The target is a lipocalin/cytosolic fatty-acid binding domain-containing protein from Protostomia.

Target sequence: MAAAFAGTWKLVESEKFDEYMKGCGVGLVTRTAANQLKPSQVISVDGDKITIKTLSTFKNTEVSFTLGQEFEETTADGRKMKTTYKMDGDKLVADLKPTKDGDTPSTYVREITPAGMTMTLTVKDVVCLRKYVKE

Starting nanobody, numbered sequentially along the chain: QVQLQESGGGLVQPGGSLRLSCAASGSIFRFDDMGWYRQAPGKQRELVAAISDDGNTFYADSVKGRFTISRDNAKNTVYLQMNSLKPEDTAVYYCTAEDHYLAIDYWGQGTQVTVSS

Predicted complex (target, then binder):
């Protein structure tokens, strides 16, 4: 159920995020700053409509979407993506399709665990793991 | 061809101030994220401050409260105001700017800042 993702989540652990960002083509200034940030995600759920705000001192993003419906977003590093979120069992899965030649597709998987929320980010052969706790 | 040129470095006593400027030449296009790195002798280059195109900022812990980054998008210029300078701030300071669409990082040639009595 998507409602389980609702709340405010704070990043507490990150693995291979720099490698993930390199795989996405993110510039050095942005990657260096991003590796030092511990952003929060504020997730609101109203039926099949979800809003995800990612908040930090350097960059903020907000997306609002309906599950199963493709929408266009701009990532924090400026890539334009056509994104679809779906529930796969208890996991919230996003497929991000690039709109520009040379940009790479990626995938987000969020799942609730006893310790909090785990977000897995995948690009090419890089698997990045970021763990959040509920505030 | 886009080139970045730093200015405003020099010798200053501890507790003093300097203002670094970095101007672009050869381009009128607006940059995305801009920033300042520094490298002291024998040390790795470190990010000092960054500023997004919307004006949000990042600072390394070692400079928070003493340094202020700003930008003038009309002039494609980024600034670093450095106050309360310490000997450990001695380094070559490099400006950098990103073009996220072309996936290009631009770098200046560096300007020396020396904090010494």
């Amino acid at each position: 159920m998507a409602a389980a993702f609702a709340g405010t989540w704070k990043l507490v652990e990150s693995e291979k995020f720099d490698e993930y960002m390199k795989g996405c083509g993110v510039g050095l200034v942005t990657r260096t700053a991003a590796n030092q940030l511990k952003p929060s995600q504020v997730i609101s759920v109203d039926g099949d409509k979800i809003t995800i705000k990612t908040l930090s001192t350097f960059k903020n993003t907000e997306v609002s979407f309906t599950l199963g419906q493709e929408f266009e977003e701009t990532t924090a590093d400026g890539r334009k993506m056509k994104t679809t979120y779906k529930m796969d069992g208890d996991k919230l899965v996003a497929d991000l399709k690039p709109t520009k030649d040379g940009d790479t597709p990626s995938t987000y998987v969020r799942e609730i665990t006893p310790a909090g929320m785990t977000m897995t980010l995948t690009v090419k052969d890089v698997v990045c793991l970021r763990k959040y706790v509920k505030e | 061809q886009v080139q970045l040129q730093e200015s405003g470095g020099g010798l200053v006593q501890p507790g003093g101030s300097l203002r670094l400027s970095c101007a672009a030449s050869g381009s009128i296009f607006r940059f995305d994220d801009m920033g300042w790195y520094r490298q002291a002798p024998g040390k790795q280059r470190e990010l000092v401050a960054a500023i997004s195109d919307d004006g949000n900022t990042f600072y390394a812990d070692s400079v928070k409260g003493r340094f202020t980054i700003s930008r003038d998008n009309a002039k494609n210029t980024v600034y670093l105001q450095m106050n309360s300078l310490k000997p450990e701030d001695t380094a070559v300071y490099y400006c950098t700017a990103e073009d996220h669409y072309l996936a290009i990082d631009y770098w200046g040639q560096g300007t020396q800042v020396t904090v010494s009595s």

All structures and outcomes here are computed rather than measured, and real binding may differ.

The first variant changes binder Ile51 to Tyr and Ser52 to Gln in CDR2, and Glu98 to Thr in CDR3. Ile51 grazes target Phe58 and Ser52 rests against it, while Glu98 hydrogen-bonds to the backbone of target Val29 and Thr30 and to the Thr30 side chain. Set against the starting design, the variant is predicted to be a far weaker binder. No reliable pose emerges. Threonine may be unable to replace the carboxylate's bonds, or the larger CDR2 residues may fit poorly.

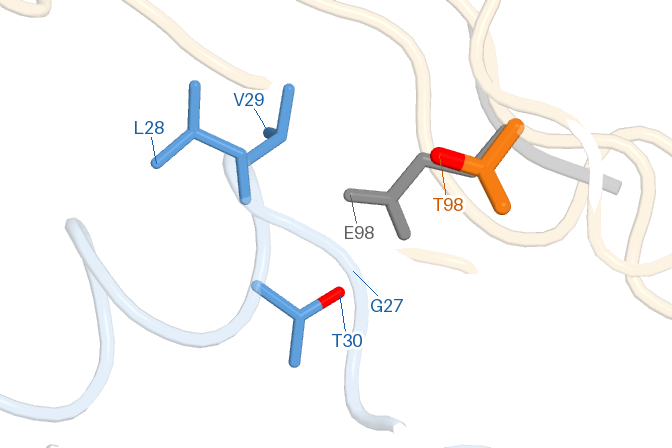
Glu98 to Thr, laid onto the earlier pose, with the old side chain gray, the new one orange and target Gly27 through Thr30 blue. Each close-up shows one of several predicted models, with close polar atoms joined by dashes; only those that persist from model to model count as bonds in the text.

The next variant changes Asp33 to Glu in CDR1 and Tyr101 to Val in CDR3. Asp33 hydrogen-bonds to target Thr30, touches Phe58 and forms a salt bridge with Lys59; Tyr101 lies against target Lys100. The predicted outcome is a steep decline in binding, with no dependable pose. Since glutamate keeps the charge, its extra length or the loss of the tyrosine ring may be responsible.

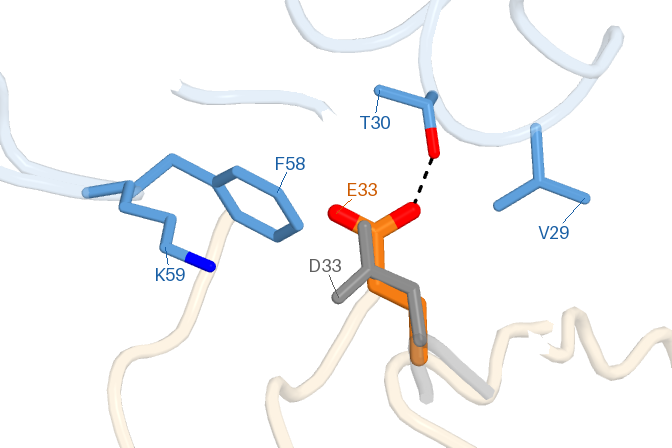
Asp33 to Glu, with target Val29, Thr30, Phe58 and Lys59.

Asp33 to Gln is then combined with Asn56 to Tyr and Thr57 to Pro in CDR2. Binder Asn56 leans on target Phe58, which binder Thr57 only brushes. The interface is expected to bind far worse, and the binder cannot be placed with confidence. Losing the charge that pairs with target Lys59 is one plausible cause, and a loop distorted by proline is another.

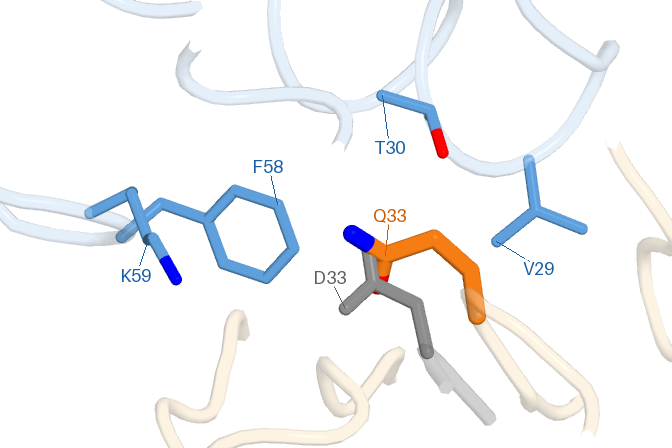
Asp33 to Gln, with target Val29, Thr30, Phe58 and Lys59.

Binder Phe58 to Leu in CDR2 is paired with Ala103 to Lys in CDR3. The phenylalanine sits against target Ala33, Gln36 and Phe58, whereas the alanine has no steady partner. After these edits, the binder is predicted to hold the target more tightly than the starting design does. Leu58 keeps the same neighbors, Lys103 forms a salt bridge with target Asp103, and binder Glu98 and His100 gain hydrogen bonds. The new charge pair is a likely contributor, though leucine may also fit better. This variant becomes the working design.

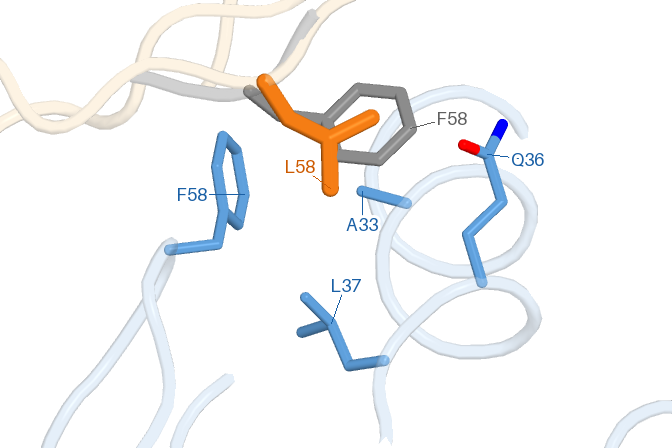
Binder Phe58 to Leu, with target Ala33, Gln36, Leu37 and Phe58.

Two CDR3 edits follow, Glu98 to Asp and His100 to Phe. Glu98 bonds to the target backbone from Leu28 to Thr30, and His100 to target Thr30 and the Asp77 backbone. Compared with the working design, this variant is a stronger predicted binder. Asp98 retains the glutamate's hydrogen bonds, while Phe100 trades the histidine's for packing against target Asp77 and Gly78. The shorter acid may cap this helix end with less flexibility, and the ring may bury more surface. Both edits are carried forward.

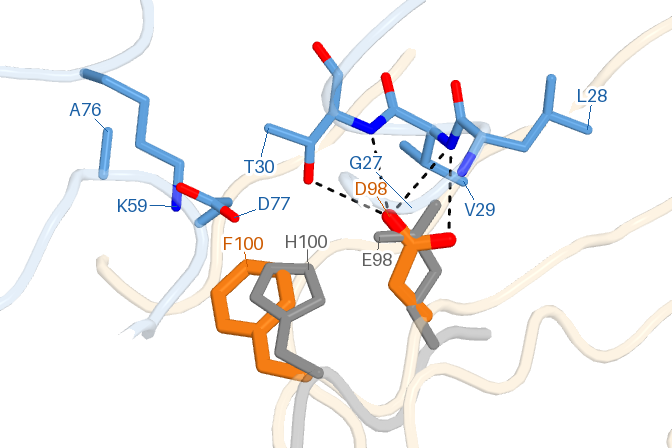
Glu98 to Asp and His100 to Phe, with target Gly27 through Thr30, Lys59, Ala76 and Asp77.

In CDR2, Ile51 to Thr accompanies Leu58 to Met. Ile51 scarcely reaches target Phe58, while Leu58 meets target Ala33, Gln36 and Phe58. The computed result is a decline in binding. Thr51 remains marginal, and Met58 keeps those neighbors and adds target Leu37, so the contacts do not explain the loss. Methionine's flexibility or weaker internal support for the loop could be involved.

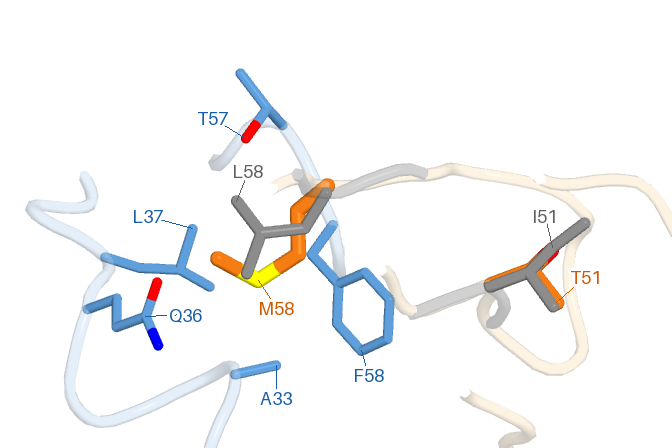
Leu58 to Met and Ile51 to Thr, with target Ala33, Gln36, Leu37, Thr57 and Phe58.

Another variant makes Asp33 to Tyr, Asp98 to Ser and Asp105 to Ser. Asp33 pairs with target Lys59, Asp98 bonds to the helix end, and Asp105 in CDR3 bonds to the target Leu28 backbone. The modelled interface binds far worse, and no trustworthy pose results. Removing these carboxylates together probably strips away much of the polar anchoring.

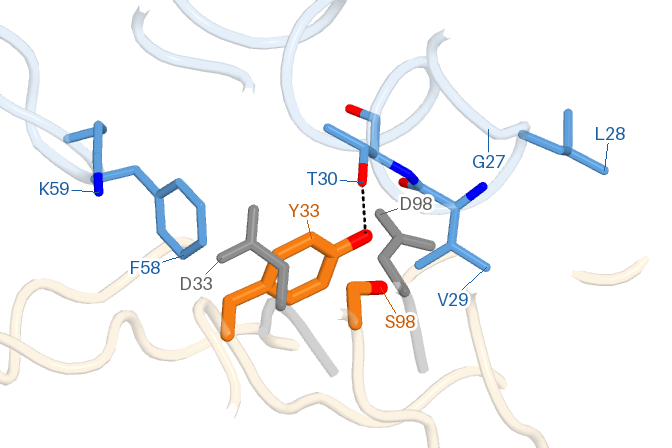
Asp33 to Tyr and Asp98 to Ser, with target Gly27 through Thr30, Phe58 and Lys59.

Asp33 to Ala and Asp105 to Glu alter, respectively, the binder's links to target Thr30 and Lys59 and to the Leu28 backbone. With these edits, the binder is expected to hold on far more loosely than the working design. Ala33 still touches target Val29 and Phe58, and Glu105 touches Leu28, but neither makes a polar bond. Binder Asp32 takes up the salt bridge to Lys59, apparently without making up for those losses.

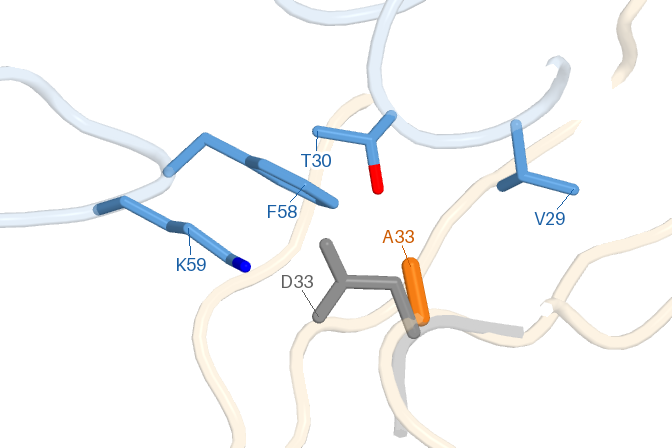
Asp33 to Ala, with target Val29, Thr30, Phe58 and Lys59.

Asp33 to Glu returns alongside Phe100 to Tyr and Tyr101 to Met. The original residues contact target Thr30 and Lys59, Asp77 and Gly78, and Lys100, respectively. Beside the working design, the variant is a much weaker predicted binder. Glu33 makes neither the hydrogen bond nor the salt bridge, suggesting that this site needs aspartate's geometry as well as its charge. Tyr100 lies against target Thr30 and Asp77, and Met101 hardly reaches Lys100, which may add to the cost.

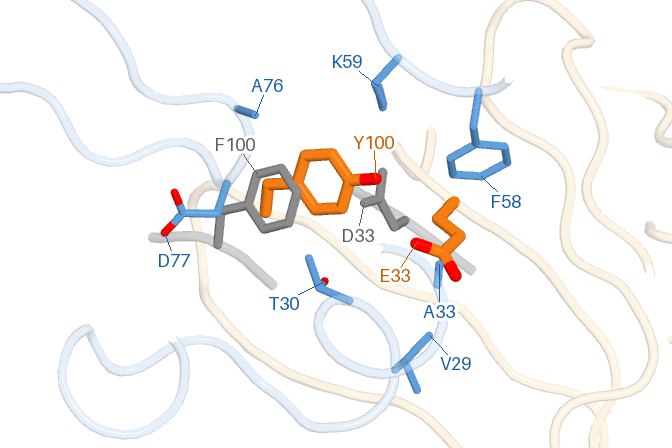
Phe100 to Tyr and Asp33 to Glu, with target residues including Thr30, Phe58, Lys59 and Asp77.

The next edits are Ser52 to Phe, Leu102 to Glu and Lys103 to Asp. Ser52 adjoins target Phe58 and Lys59, Leu102 in CDR3 skims target Lys100, and Lys103 pairs with target Asp103. The predicted outcome is a large decline in binding, and the pose is unresolved. The charge reversal would set acid against acid, and a ring at binder position 52 may crowd its neighbors.

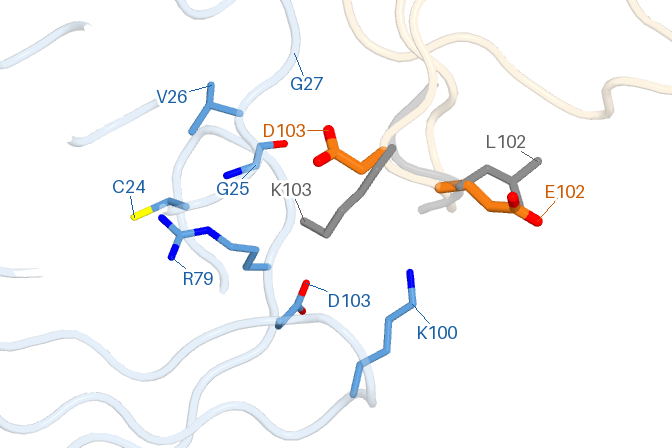
Lys103 to Asp and Leu102 to Glu, laid onto the earlier pose, with target residues including Arg79, Lys100 and Asp103.

Phe100 to Asn and Lys103 to Leu replace the binder's ring on target Asp77 and Gly78 and its partner for target Asp103. This interface is computed to bind much worse. Asn100 hydrogen-bonds to the backbone of target Gly27 and Asp77, and Leu103 settles against Gly25. These contacts seem a poor exchange for aromatic packing and a salt bridge.

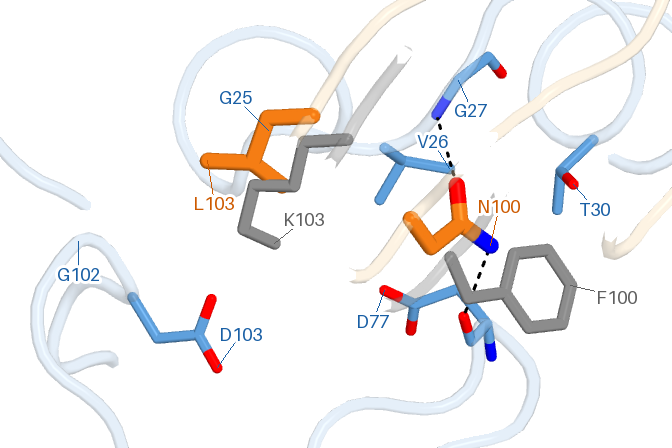
Phe100 to Asn and Lys103 to Leu, with target residues including Gly25, Gly27, Asp77 and Asp103.

Within CDR1, Asp33 to Asn is joined by Gly35 to Leu. Asp33 engages target Thr30 and Lys59, while Gly35 lies just within reach of target Val29. The edited binder is predicted to grip far more loosely. Asn33 keeps only its contact with target Phe58, Leu35 presses on Val29, and binder Tyr37 parts from target Leu28. A neutral amide seems unable to stand in for aspartate, although the added leucine may also disturb the fit.

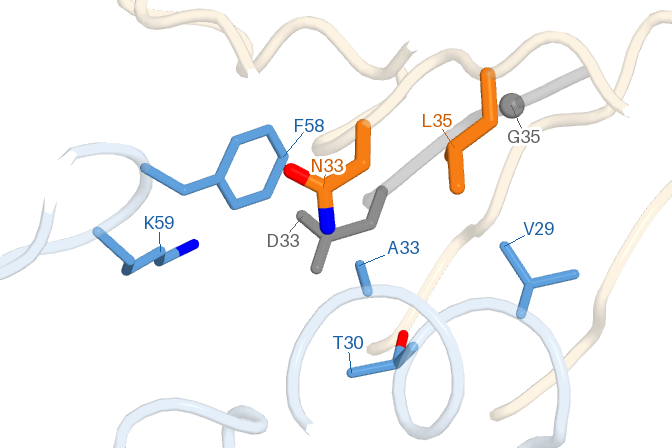
Asp33 to Asn and Gly35 to Leu, with target Val29, Thr30, Ala33, Phe58 and Lys59.

Ser52 to Tyr, Asp53 to Leu and Asp105 to Ser come next. Ser52 touches target Phe58 and Lys59, Asp53 in CDR2 forms a salt bridge with that lysine, and Asp105 bonds to the target Leu28 backbone. The variant is predicted to be a roughly equivalent binder and is not adopted. Its pose differs: Tyr52 hydrogen-bonds to the target Asp77 backbone, Leu53 has no steady partner, and Ser105 only grazes Leu28. It therefore says little about tolerance for these edits in the earlier pose.

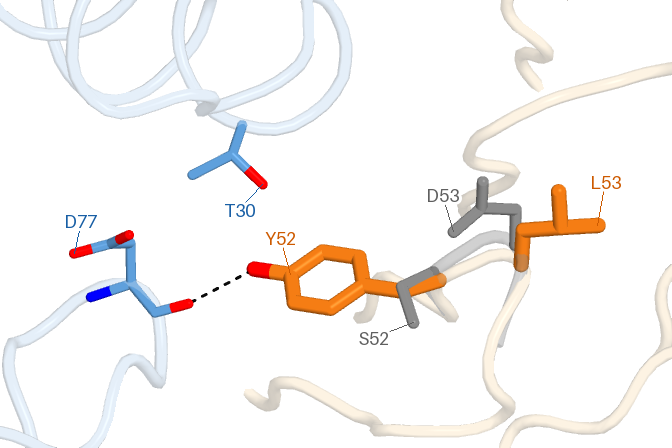
Ser52 to Tyr and Asp53 to Leu, with the old binder laid onto the new pose beside target Thr30 and Asp77.

Asp53 to Trp and Lys103 to Asn replace binder residues that pair with target Lys59 and Asp103, respectively. The expected outcome is a sharp decline in binding. Trp53 finds no lasting contact, Asn103 rests on target Gly25, and binder Phe100 loses touch with target Asp77. The missing salt bridges are the likely cause, though their shares cannot be separated.

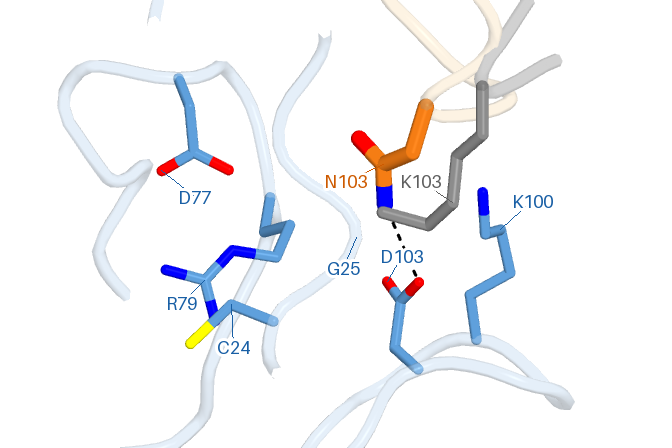
Lys103 to Asn, with target residues including Gly25, Asp77 and Asp103.

Leu58 to Met is then paired with Asp98 to Gly. Leu58 lies among target Ala33, Gln36 and Phe58, and Asp98 bonds to target Leu28 through Thr30. The interface is predicted to bind worse. Met58 again reaches target Leu37, while Gly98 makes no steady contact. Losing the helix cap plausibly matters, but the earlier Met58 variant also declines with Asp98 intact, so the cause is uncertain.

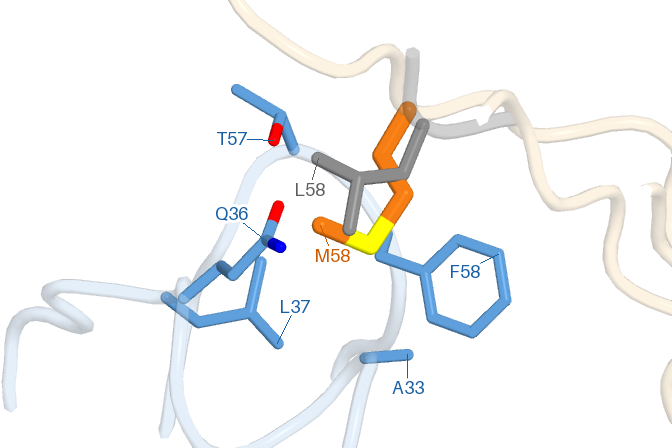
Leu58 to Met, with target Ala33, Gln36, Leu37, Thr57 and Phe58.

Another variant combines Arg30 to Lys, Ser52 to Thr and Asp105 to Thr. Arg30 in CDR1 has no steady target contact, Ser52 touches target Phe58 and Lys59, and Asp105 meets target Gly27 and Leu28. After these edits, the modelled binder holds on more tightly than the working design. Lys30 stays out of contact, Thr52 keeps the serine's partners, and Thr105 preserves the hydrogen bond to the Leu28 backbone, where framework Tyr37 now bonds too. Threonine's branched side chain may improve the fit at either site, but no edit is tested alone. All three are carried forward.

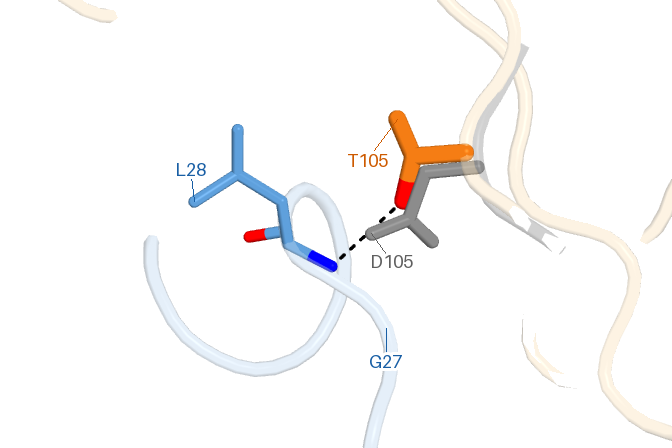
Asp105 to Thr, with target Gly27 and Leu28.

Phe29 to Val in CDR1 is tried with Asn56 to Gly. Phe29 has no regular target partner, whereas Asn56 rests on target Phe58 and bonds to its backbone. Set against the working design, the variant is an about equally strong predicted binder and is not kept. Val29 remains out of contact and Gly56 only skims the target, but binder Thr57 gains hydrogen bonds through its backbone to target Thr57, which may compensate.

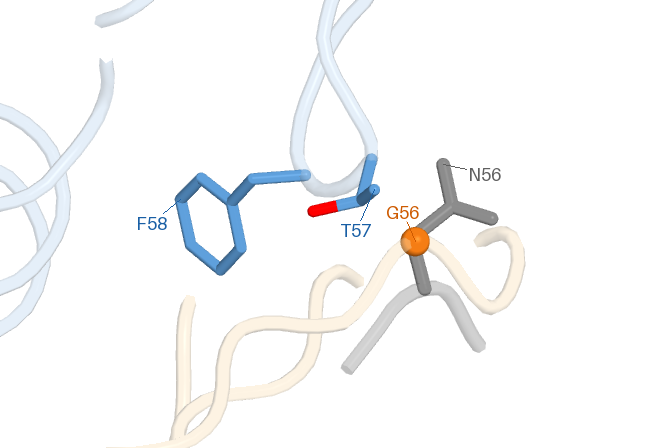
Asn56 to Gly, with target Thr57 and Phe58.

The best design overall carries Arg30 to Lys, Ser52 to Thr, Phe58 to Leu, Glu98 to Asp, His100 to Phe, Ala103 to Lys and Asp105 to Thr. Its interface is modelled with confidence, and it is predicted to bind far better than the starting nanobody.

Final sequence: QVQLQESGGGLVQPGGSLRLSCAASGSIFKFDDMGWYRQAPGKQRELVAAITDDGNTLYADSVKGRFTISRDNAKNTVYLQMNSLKPEDTAVYYCTADDFYLKITYWGQGTQVTVSS

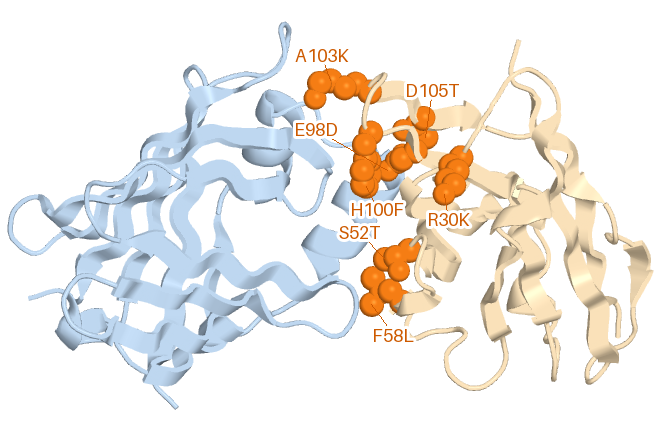
The whole final complex, with the target pale blue, the binder pale orange and side chains that differ from the start as orange spheres.

The predictions favor a binder with short, precisely placed polar side chains. Aspartate at binder position 33 links target Thr30 and Lys59, and every variant replacing it fares far worse, although always with other edits present. The target's helix end at Leu28 through Thr30 suits a carboxylate at binder position 98, aspartate in the best design, and a compact hydrogen-bonding residue such as threonine at 105. Lysine at binder position 103 complements target Asp103, and aspartate at 53 can offer target Lys59 another partner.

Around these bonds, the favored packing comes from leucine at binder position 58 and small residues at 50 and 52, all against target Phe58. Aromatic rings at binder positions 100 and 101 cover target Asp77 and Lys100, while framework Tyr37, Leu47 and Trp107 cover the patch at target Leu28 and Thr32. With the caution that these lessons come from combined edits, the predictions argue against lengthening or neutralizing binder Asp33, removing the positive charge at 103, placing methionine at 58, or, if this pose is to be kept, adding large side chains at 35 or 52.